Designing a nanobody against a transposase helix-turn-helix domain

The target is a putative helix-turn-helix domain protein of the transposase type, from Pseudomonadota. The site considered here combines a helical surface with a nearby loop.

Target sequence: MIIRKAYKFLLKTTPDINAKMAQYAGNCRFLWNKALAINLFKLQNKQKICYYQELDFFSKLWKKSEEYGFLTLSPAQTIQQTLKQLERAFKDAFDKNQPLKRMPTFKKKGEVNSFSFPQGFKIDKNGKRIFLPKIGWVNVRKSQAILGKAKKSLFHKKESTGLFQSKLNKK

The binder is a nanobody of 116 residues, with three binding loops, CDR1 to CDR3.

Starting sequence: EVKLVESGGGLVQPGGSLRLSCAASGSISGALEMGWYRQTPGKQRDLVADIIFQFKPDYGDSVKGRFTISRDNTKNTVYLQMNSLKPEDTAVYYCYGDGVNGKDYWGQGTQVTVSS

Modelled complex:
Amino acid sequence: MIIRKAYKFLLKTTPDINAKMAQYAGNCRFLWNKALAINLFKLQNKQKICYYQELDFFSKLWKKSEEYGFLTLSPAQTIQQTLKQLERAFKDAFDKNQPLKRMPTFKKKGEVNSFSFPQGFKIDKNGKRIFLPKIGWVNVRKSQAILGKAKKSLFHKKESTGLFQSKLNKK
Amino acid sequence: EVKLVESGGGLVQPGGSLRLSCAASGSISGALEMGWYRQTPGKQRDLVADIIFQFKPDYGDSVKGRFTISRDNTKNTVYLQMNSLKPEDTAVYYCYGDGVNGKDYWGQGTQVTVSS
């Protein structure tokens, strides 16, 4: 399925919702960087890198640890999407037919911090609210009319306003 | 909770060297990136160096080639080796740790003075 159009919205959030969304974005950045570090260490030692299935297994173990238990604050979908994106980045970097593709890089704080839901989010019939797992309904500041059914949501903090922006992809 | 404690600052002549240390106490789970910033009076804190785990050190332009950051995760400690010091390196140096929940951790700062 080819995604042909994206809709951008500013979210009207409370301080509590902002904190939860910041936690989700920070957890995804942490997870990307931790999984990337594991694979770079393996490459330095001429070992096979870990892809999604192994990394997802590690994430479940990390969620049970005292040190990384903060990962339980994020919906599992956001963690899984992050690890799938890292797998794709490594596969693209190793693709001999794409010699200009580069190895994935670490994500720094202050760069784009984001998370996404492939499913489990909802838009009410008036298009005025978006439901997010573990947060609930969040008001949307009107900026565009939504036509059709959204298939994927991406969320990031807009640095200039400090408000979260959603990007919805439509079929 | 992470607490960051710097050491190793002081007075040194131009061309000299100093080694800064920053020990993190408590859980390091919130300190994925660690590094050093510096601040002179009336200016913003400027990046000196940071490092993610033990990989990808990054440096401010004015210190590249002279300063080296390293990290010992077994001791929860980050180091800054400062060589070929110049008067313009005079500043308060702050240890920094990145928190995944949007919380940044800062040390109290250590004074480095480079003076002839």

Residues are numbered sequentially along each chain, not by an antibody scheme. All structures and binding outcomes here are computational estimates, and none has been measured. Each round makes substitutions in the baseline, the best binder so far, and is compared with it.

1. Problem: What do L32F in CDR1 and D50L and I52F in CDR2 do to the starting design? Solution: Predicted affinity decreases. Neither design has a reliably modelled position on the target, so contacts cannot explain the difference. The start remains the baseline.

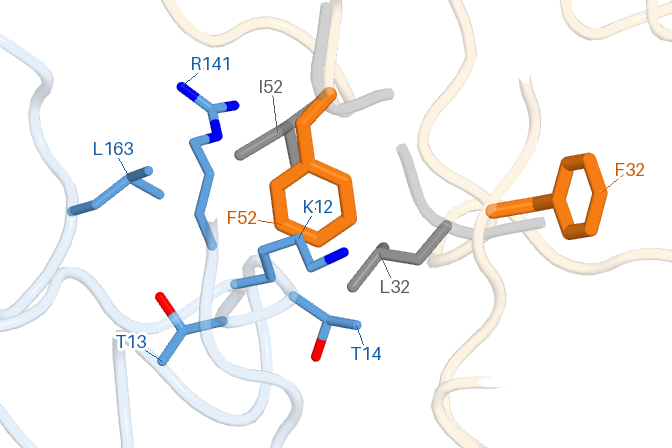
I52F and L32F near target K12, T13, T14, R141 and L163, with the old binder laid onto the new pose, old side chains gray, new ones orange and target residues blue. Only one of the repeated predictions is pictured each time, with dashes for its possible hydrogen bonds; some don't hold up in repeat predictions, and the text doesn't count them.

2. Problem: How does the binder fare with L32I in CDR1, P57A in CDR2 and V100T in CDR3? Solution: It is expected to be a stronger binder, and all three substitutions enter the baseline. A credible pose emerges, with I32 against target R29 and F30. T100 hydrogen-bonds to target Q23 and N27 and nestles against G26, F30 and F70, while A57 makes no consistent contact. Threonine resembles valine but carries a hydroxyl, which plausibly suits this partly polar patch, though no single substitution can take the credit.

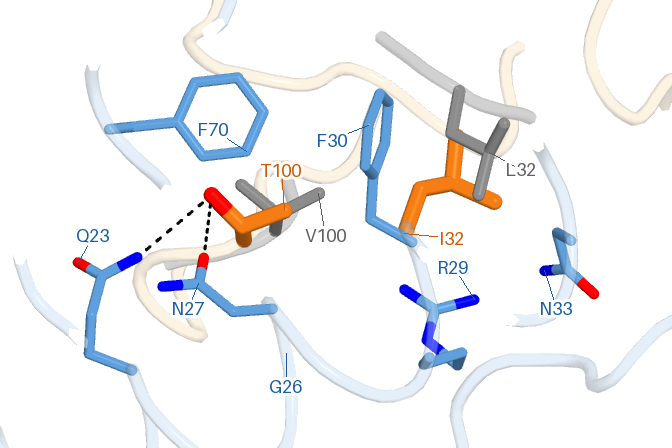
V100T and L32I with target Q23, G26, N27, R29, F30, N33 and F70.

3. Problem: What follows from K103R in CDR3? Solution: Predicted affinity is about the same, and the baseline stands. Lysine and arginine both just graze target K109, so the swap keeps a positive charge at the edge of the interface and probably adds little.

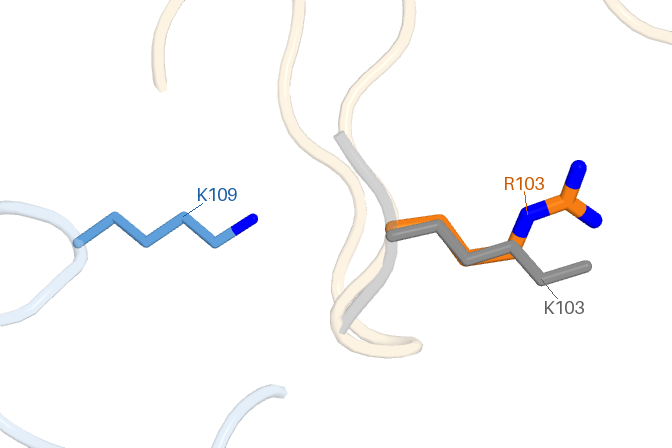
K103R with target K109.

4. Problem: What is the effect of G99A in CDR3? Solution: The variant is superior by the score and becomes the baseline. Neither residue is in regular contact with the target, so contacts do not explain the gain. Alanine allows fewer backbone conformations than glycine and may steady the loop between binder D98 and T100.

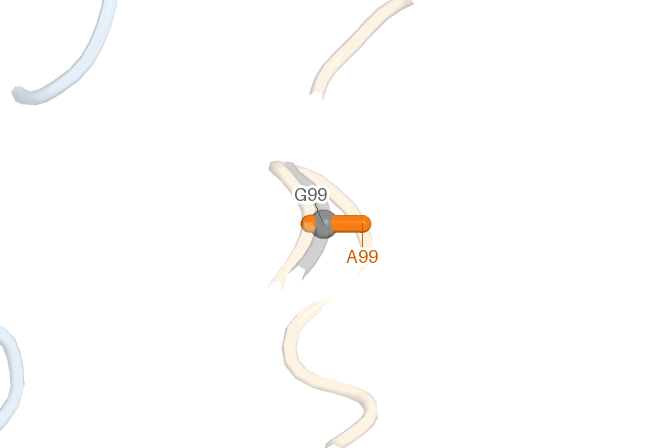
G99A, with no target residue close enough to draw.

5. Problem: How does I28L in CDR1 compare? Solution: The model finds it about as likely to bind, and I28 stays. These hydrophobic side chains are the same size, and neither keeps a hold on the target.

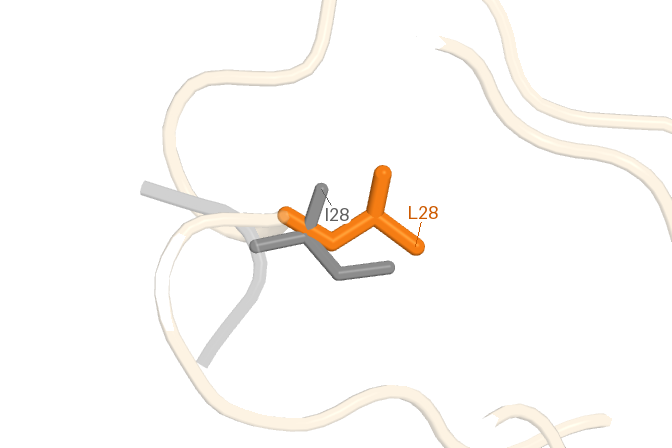
I28L, with no target residue near enough to show.

6. Problem: What happens with G30R in CDR1? Solution: A weaker binder is expected, so glycine stays. The glycine brushes target F30 and F70. Arginine leans on F70, but binder T100 loses its packing against target N27. A side chain here may nudge the neighboring CDR3 out of its best fit.

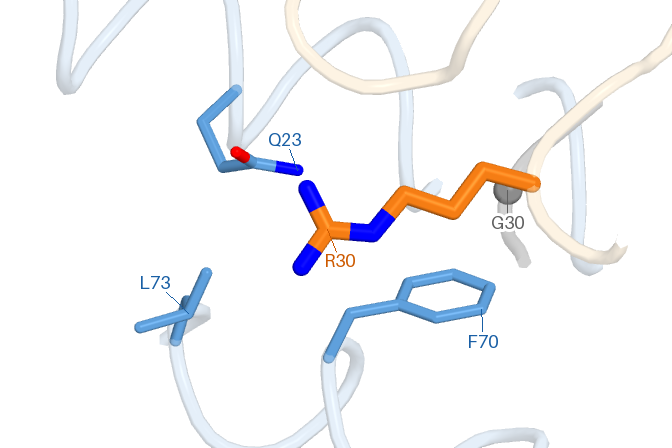
G30R with target Q23, F70 and L73.

7. Problem: What does D98L in CDR3 do? Solution: Predicted affinity decreases sharply, and the substitution is dropped. In the baseline, D98 forms a salt bridge with target R29 and lies against K109. With leucine, the model cannot place the binder reliably. A hydrocarbon side chain is probably a poor partner for these two positive residues.

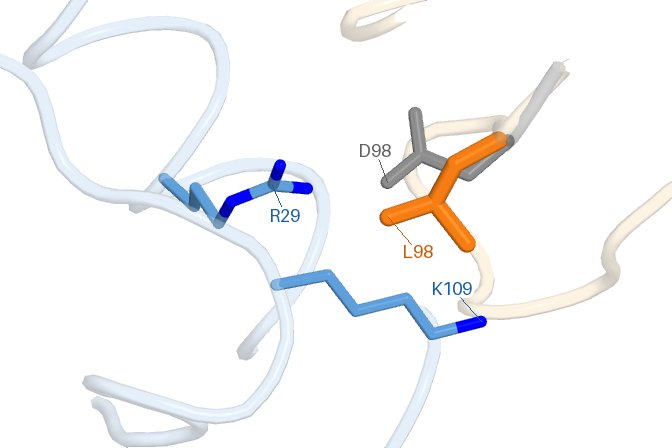
D98L with target R29 and K109, the variant laid onto the earlier design's pose.

8. Problem: And what of D98N at the same position? Solution: It is inferior by the score, so D98 stays. Asparagine still lies against target K109, but the salt bridge to R29 becomes a hydrogen bond. Binder F55 gains contact with target F41, yet the design still falls short. Since asparagine keeps aspartate's shape and the loss is smaller than with leucine, polarity seems to preserve the pose while negative charge adds something more.

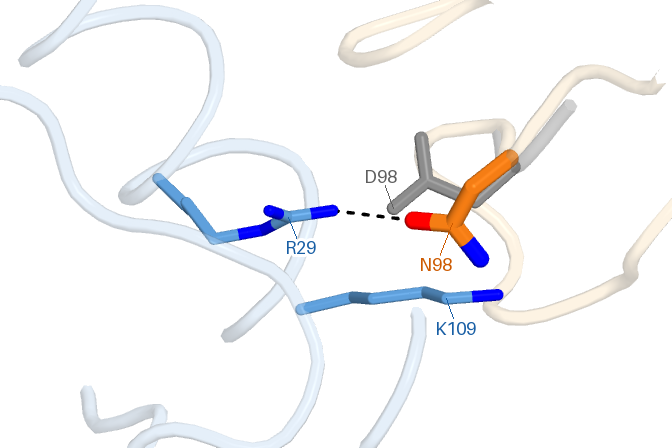
D98N with target R29 and K109.

9. Problem: How does D50Y in CDR2 fare? Solution: By the model, the variant is less likely to bind, and it is set aside. Tyrosine rests against target K108, where aspartate makes a salt bridge. Binder E33 and I52 also lose contact with that lysine. The ring apparently cannot replace the charge pair and may crowd its neighbors.

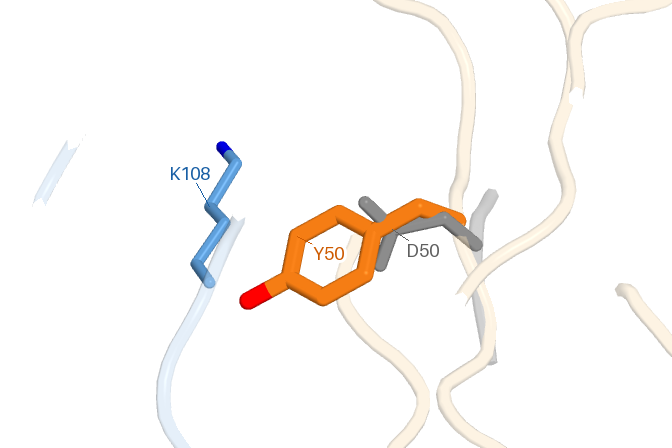
D50Y with target K108.

10. Problem: What results from S29T in CDR1 with D98K and T100I in CDR3? Solution: The variant is expected to be a much weaker binder, and none is kept. No dependable pose remains. In the baseline, binder S29 touches target F70, D98 pairs with target R29, and T100 hydrogen-bonds to target Q23 and N27. Lysine would bring like charges together and isoleucine lacks the hydroxyl, but their effects cannot be separated.

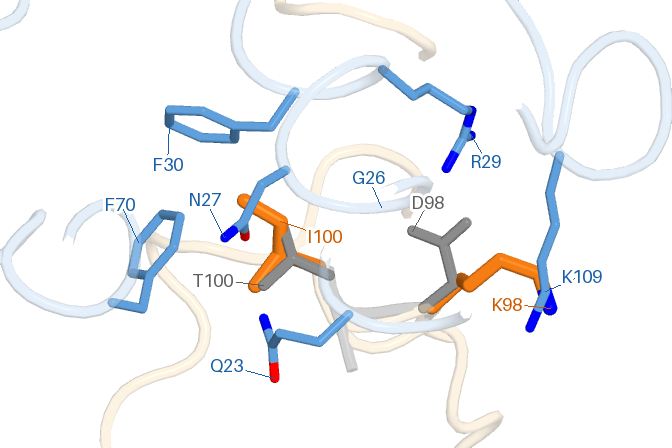
T100I and D98K with target Q23, N27, R29, F30, F70 and K109, the variant laid onto the earlier design's pose.

11. Problem: What do I32W and E33W in CDR1 do together with D98W in CDR3? Solution: Predicted affinity decreases steeply, leaving the baseline as it is. The pose becomes uncertain. Binder E33 and D98 both form salt bridges with target R29 in the baseline, and I32 sits against target R29 and F30. Three tryptophans remove both charges and probably overfill the space, though no one of them can be singled out.

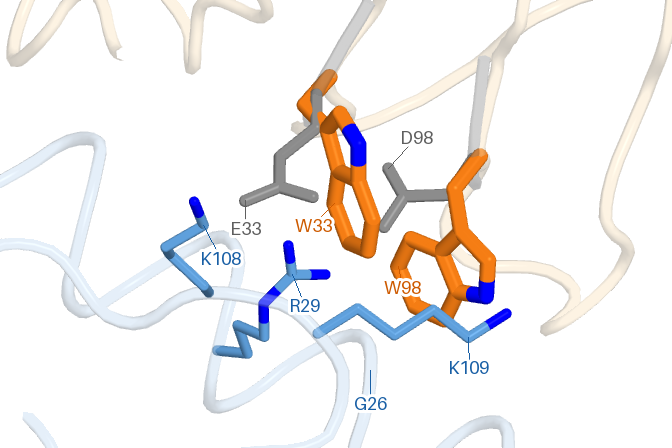
D98W and E33W with target G26, R29, K108 and K109, the variant laid onto the earlier design's pose.

12. Problem: What comes of E33T in CDR1? Solution: Predicted affinity increases, and T33 joins the baseline. Glutamate forms a salt bridge with target R29 and touches K108, whereas threonine only skims R29. Binder I52 also loses contact with K108. These losses do not explain the gain. Perhaps binder D98 already satisfies R29, and a second, long acidic side chain costs more to bury than it returns.

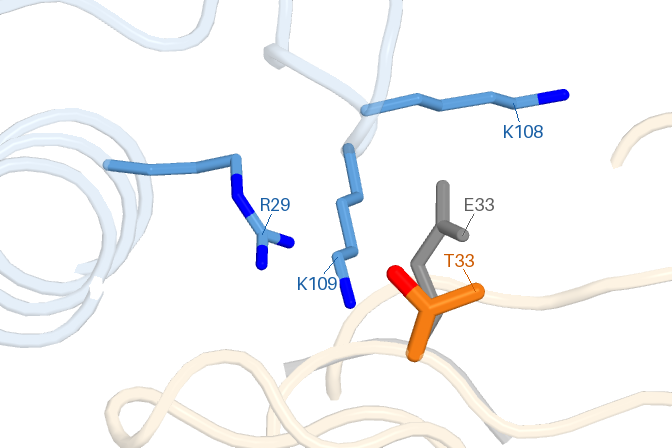
E33T with target R29, K108 and K109.

13. Problem: How does G30S in CDR1 compare? Solution: It is inferior by the score, and glycine is retained. Serine settles against target F70, while binder I52 gains contact with target K108 and binder D58 loses its packing there. Both a small and a large side chain at binder position 30 now fare worse and alter contacts elsewhere, suggesting that the fit depends on glycine's small size or backbone freedom.

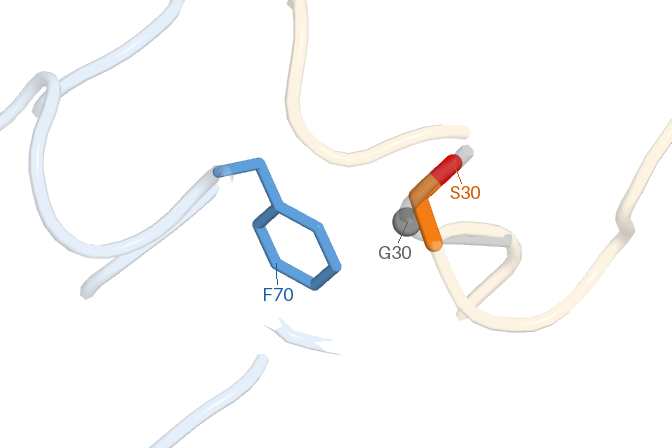
G30S with target F70.

14. Problem: What is the combined effect of A31I in CDR1, F55V in CDR2 and K103R in CDR3? Solution: Predicted affinity is essentially unchanged, and none is adopted. Binder position 31 loses its faint contact with target F30. Valine keeps the contact that F55 makes with target F106 but no longer reaches A37, and R103 just grazes target K109. These positions seem tolerant, although opposing effects could cancel.

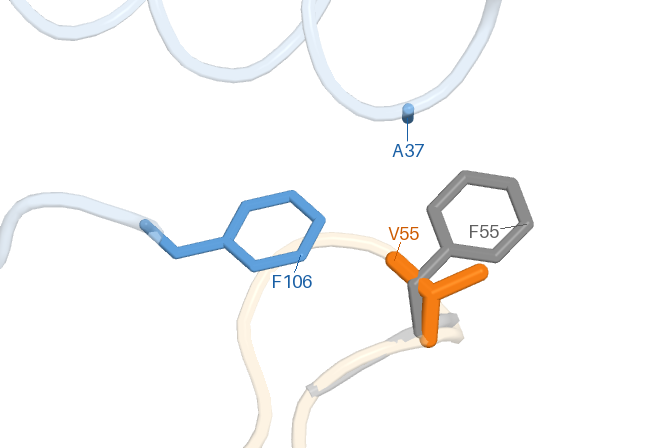
F55V with target A37 and F106.

15. Problem: What happens with F53D in CDR2? Solution: The model makes this variant far less likely to bind, so F53 stays. The phenylalanine ring covers target F30, N33 and K34, while aspartate only brushes K34 and A37. Binder I52 regains contact with target K108, without rescuing the design. Even beside a lysine, this spot appears to need broad nonpolar packing more than a negative charge.

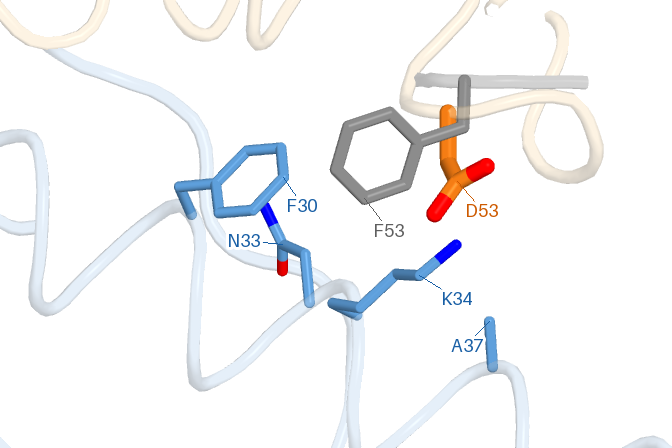
F53D with target F30, N33, K34 and A37.

16. Problem: How do S29W in CDR1, F53G in CDR2 and T100E in CDR3 fare together? Solution: The variant is far inferior by the score and is discarded. It has no trustworthy pose. Glycine removes the ring that covers target F30, tryptophan adds bulk beside target F70, and glutamate puts a charge where threonine fits against target Q23 and G26. Round 15 suggests that losing the ring matters, but any of the three could contribute.

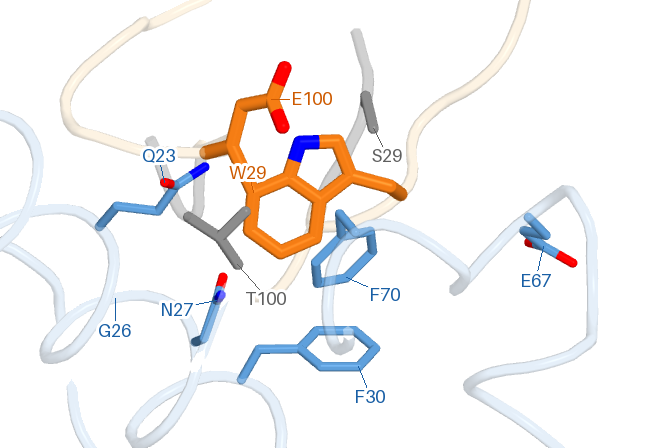
T100E and S29W with target Q23, G26, N27, F30, E67 and F70.

17. Problem: What does K103R in CDR3 do on the current baseline? Solution: Expected binding strength stays level, and K103 remains. As in round 3, either side chain makes only glancing contact with target K109.

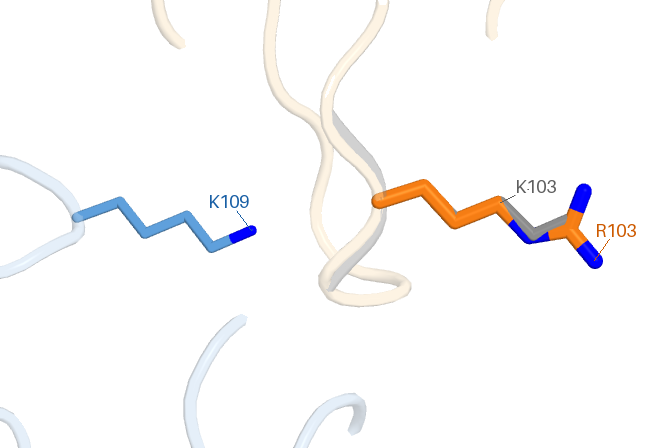
K103R beside target K109.

18. Problem: What is the effect of Q54E in CDR2? Solution: Predicted affinity hardly moves, and Q54 is kept. Neither residue makes a lasting contact with the target, so the added negative charge presumably finds no partner.

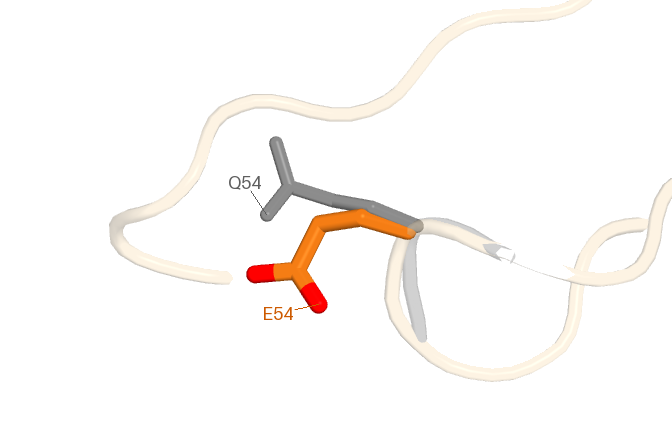
Q54E, with no target residue within drawing range.

The best design overall is the baseline from round 12, carrying L32I, E33T, P57A, G99A and V100T. It is predicted to bind far better than the start, with moderate confidence in the modelled interface.

Final sequence: EVKLVESGGGLVQPGGSLRLSCAASGSISGAITMGWYRQTPGKQRDLVADIIFQFKADYGDSVKGRFTISRDNTKNTVYLQMNSLKPEDTAVYYCYGDATNGKDYWGQGTQVTVSS

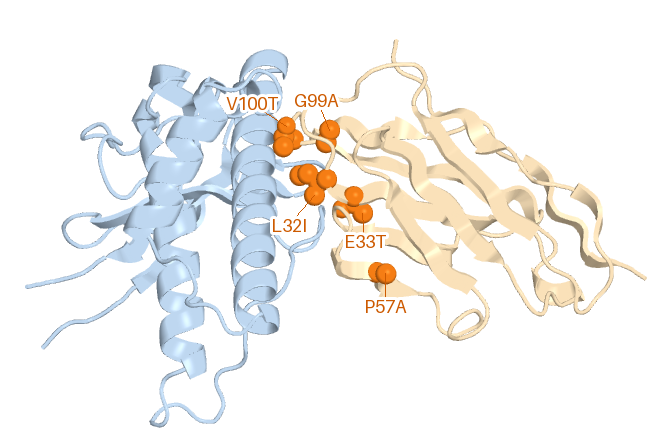
The whole final complex, with the target pale blue, the binder pale orange and side chains that differ from the start as orange spheres.

The predictions favor a binder that pairs well-placed acids with the target's positive residues. Binder D98 meets target R29, and D50 meets K108, and every replacement tried at either position comes in a design that fares worse. Binder D58 and D104 add salt bridges to target K108 and K109, and the backbone of binder G102 hydrogen-bonds to K109, though these three positions are untested.

On the helical surface, the predictions favor an aromatic ring at binder position 53 and a compact hydrophobic residue at 32, both against target F30. Threonine at 100 combines packing with hydrogen bonds to target Q23, although neither it nor I32 is tested alone. Binder I52, F55 and K56 gather around target F106. Small residues suit the supporting positions: glycine at 30, threonine at 33 and alanine at 99.

By these predictions, avoid removing the charge at binder position 50 or 98, giving up the ring at 53, or adding a side chain at 30. Extra acid is not automatically useful, since the design improves without it at 33 and gains nothing from it at 54.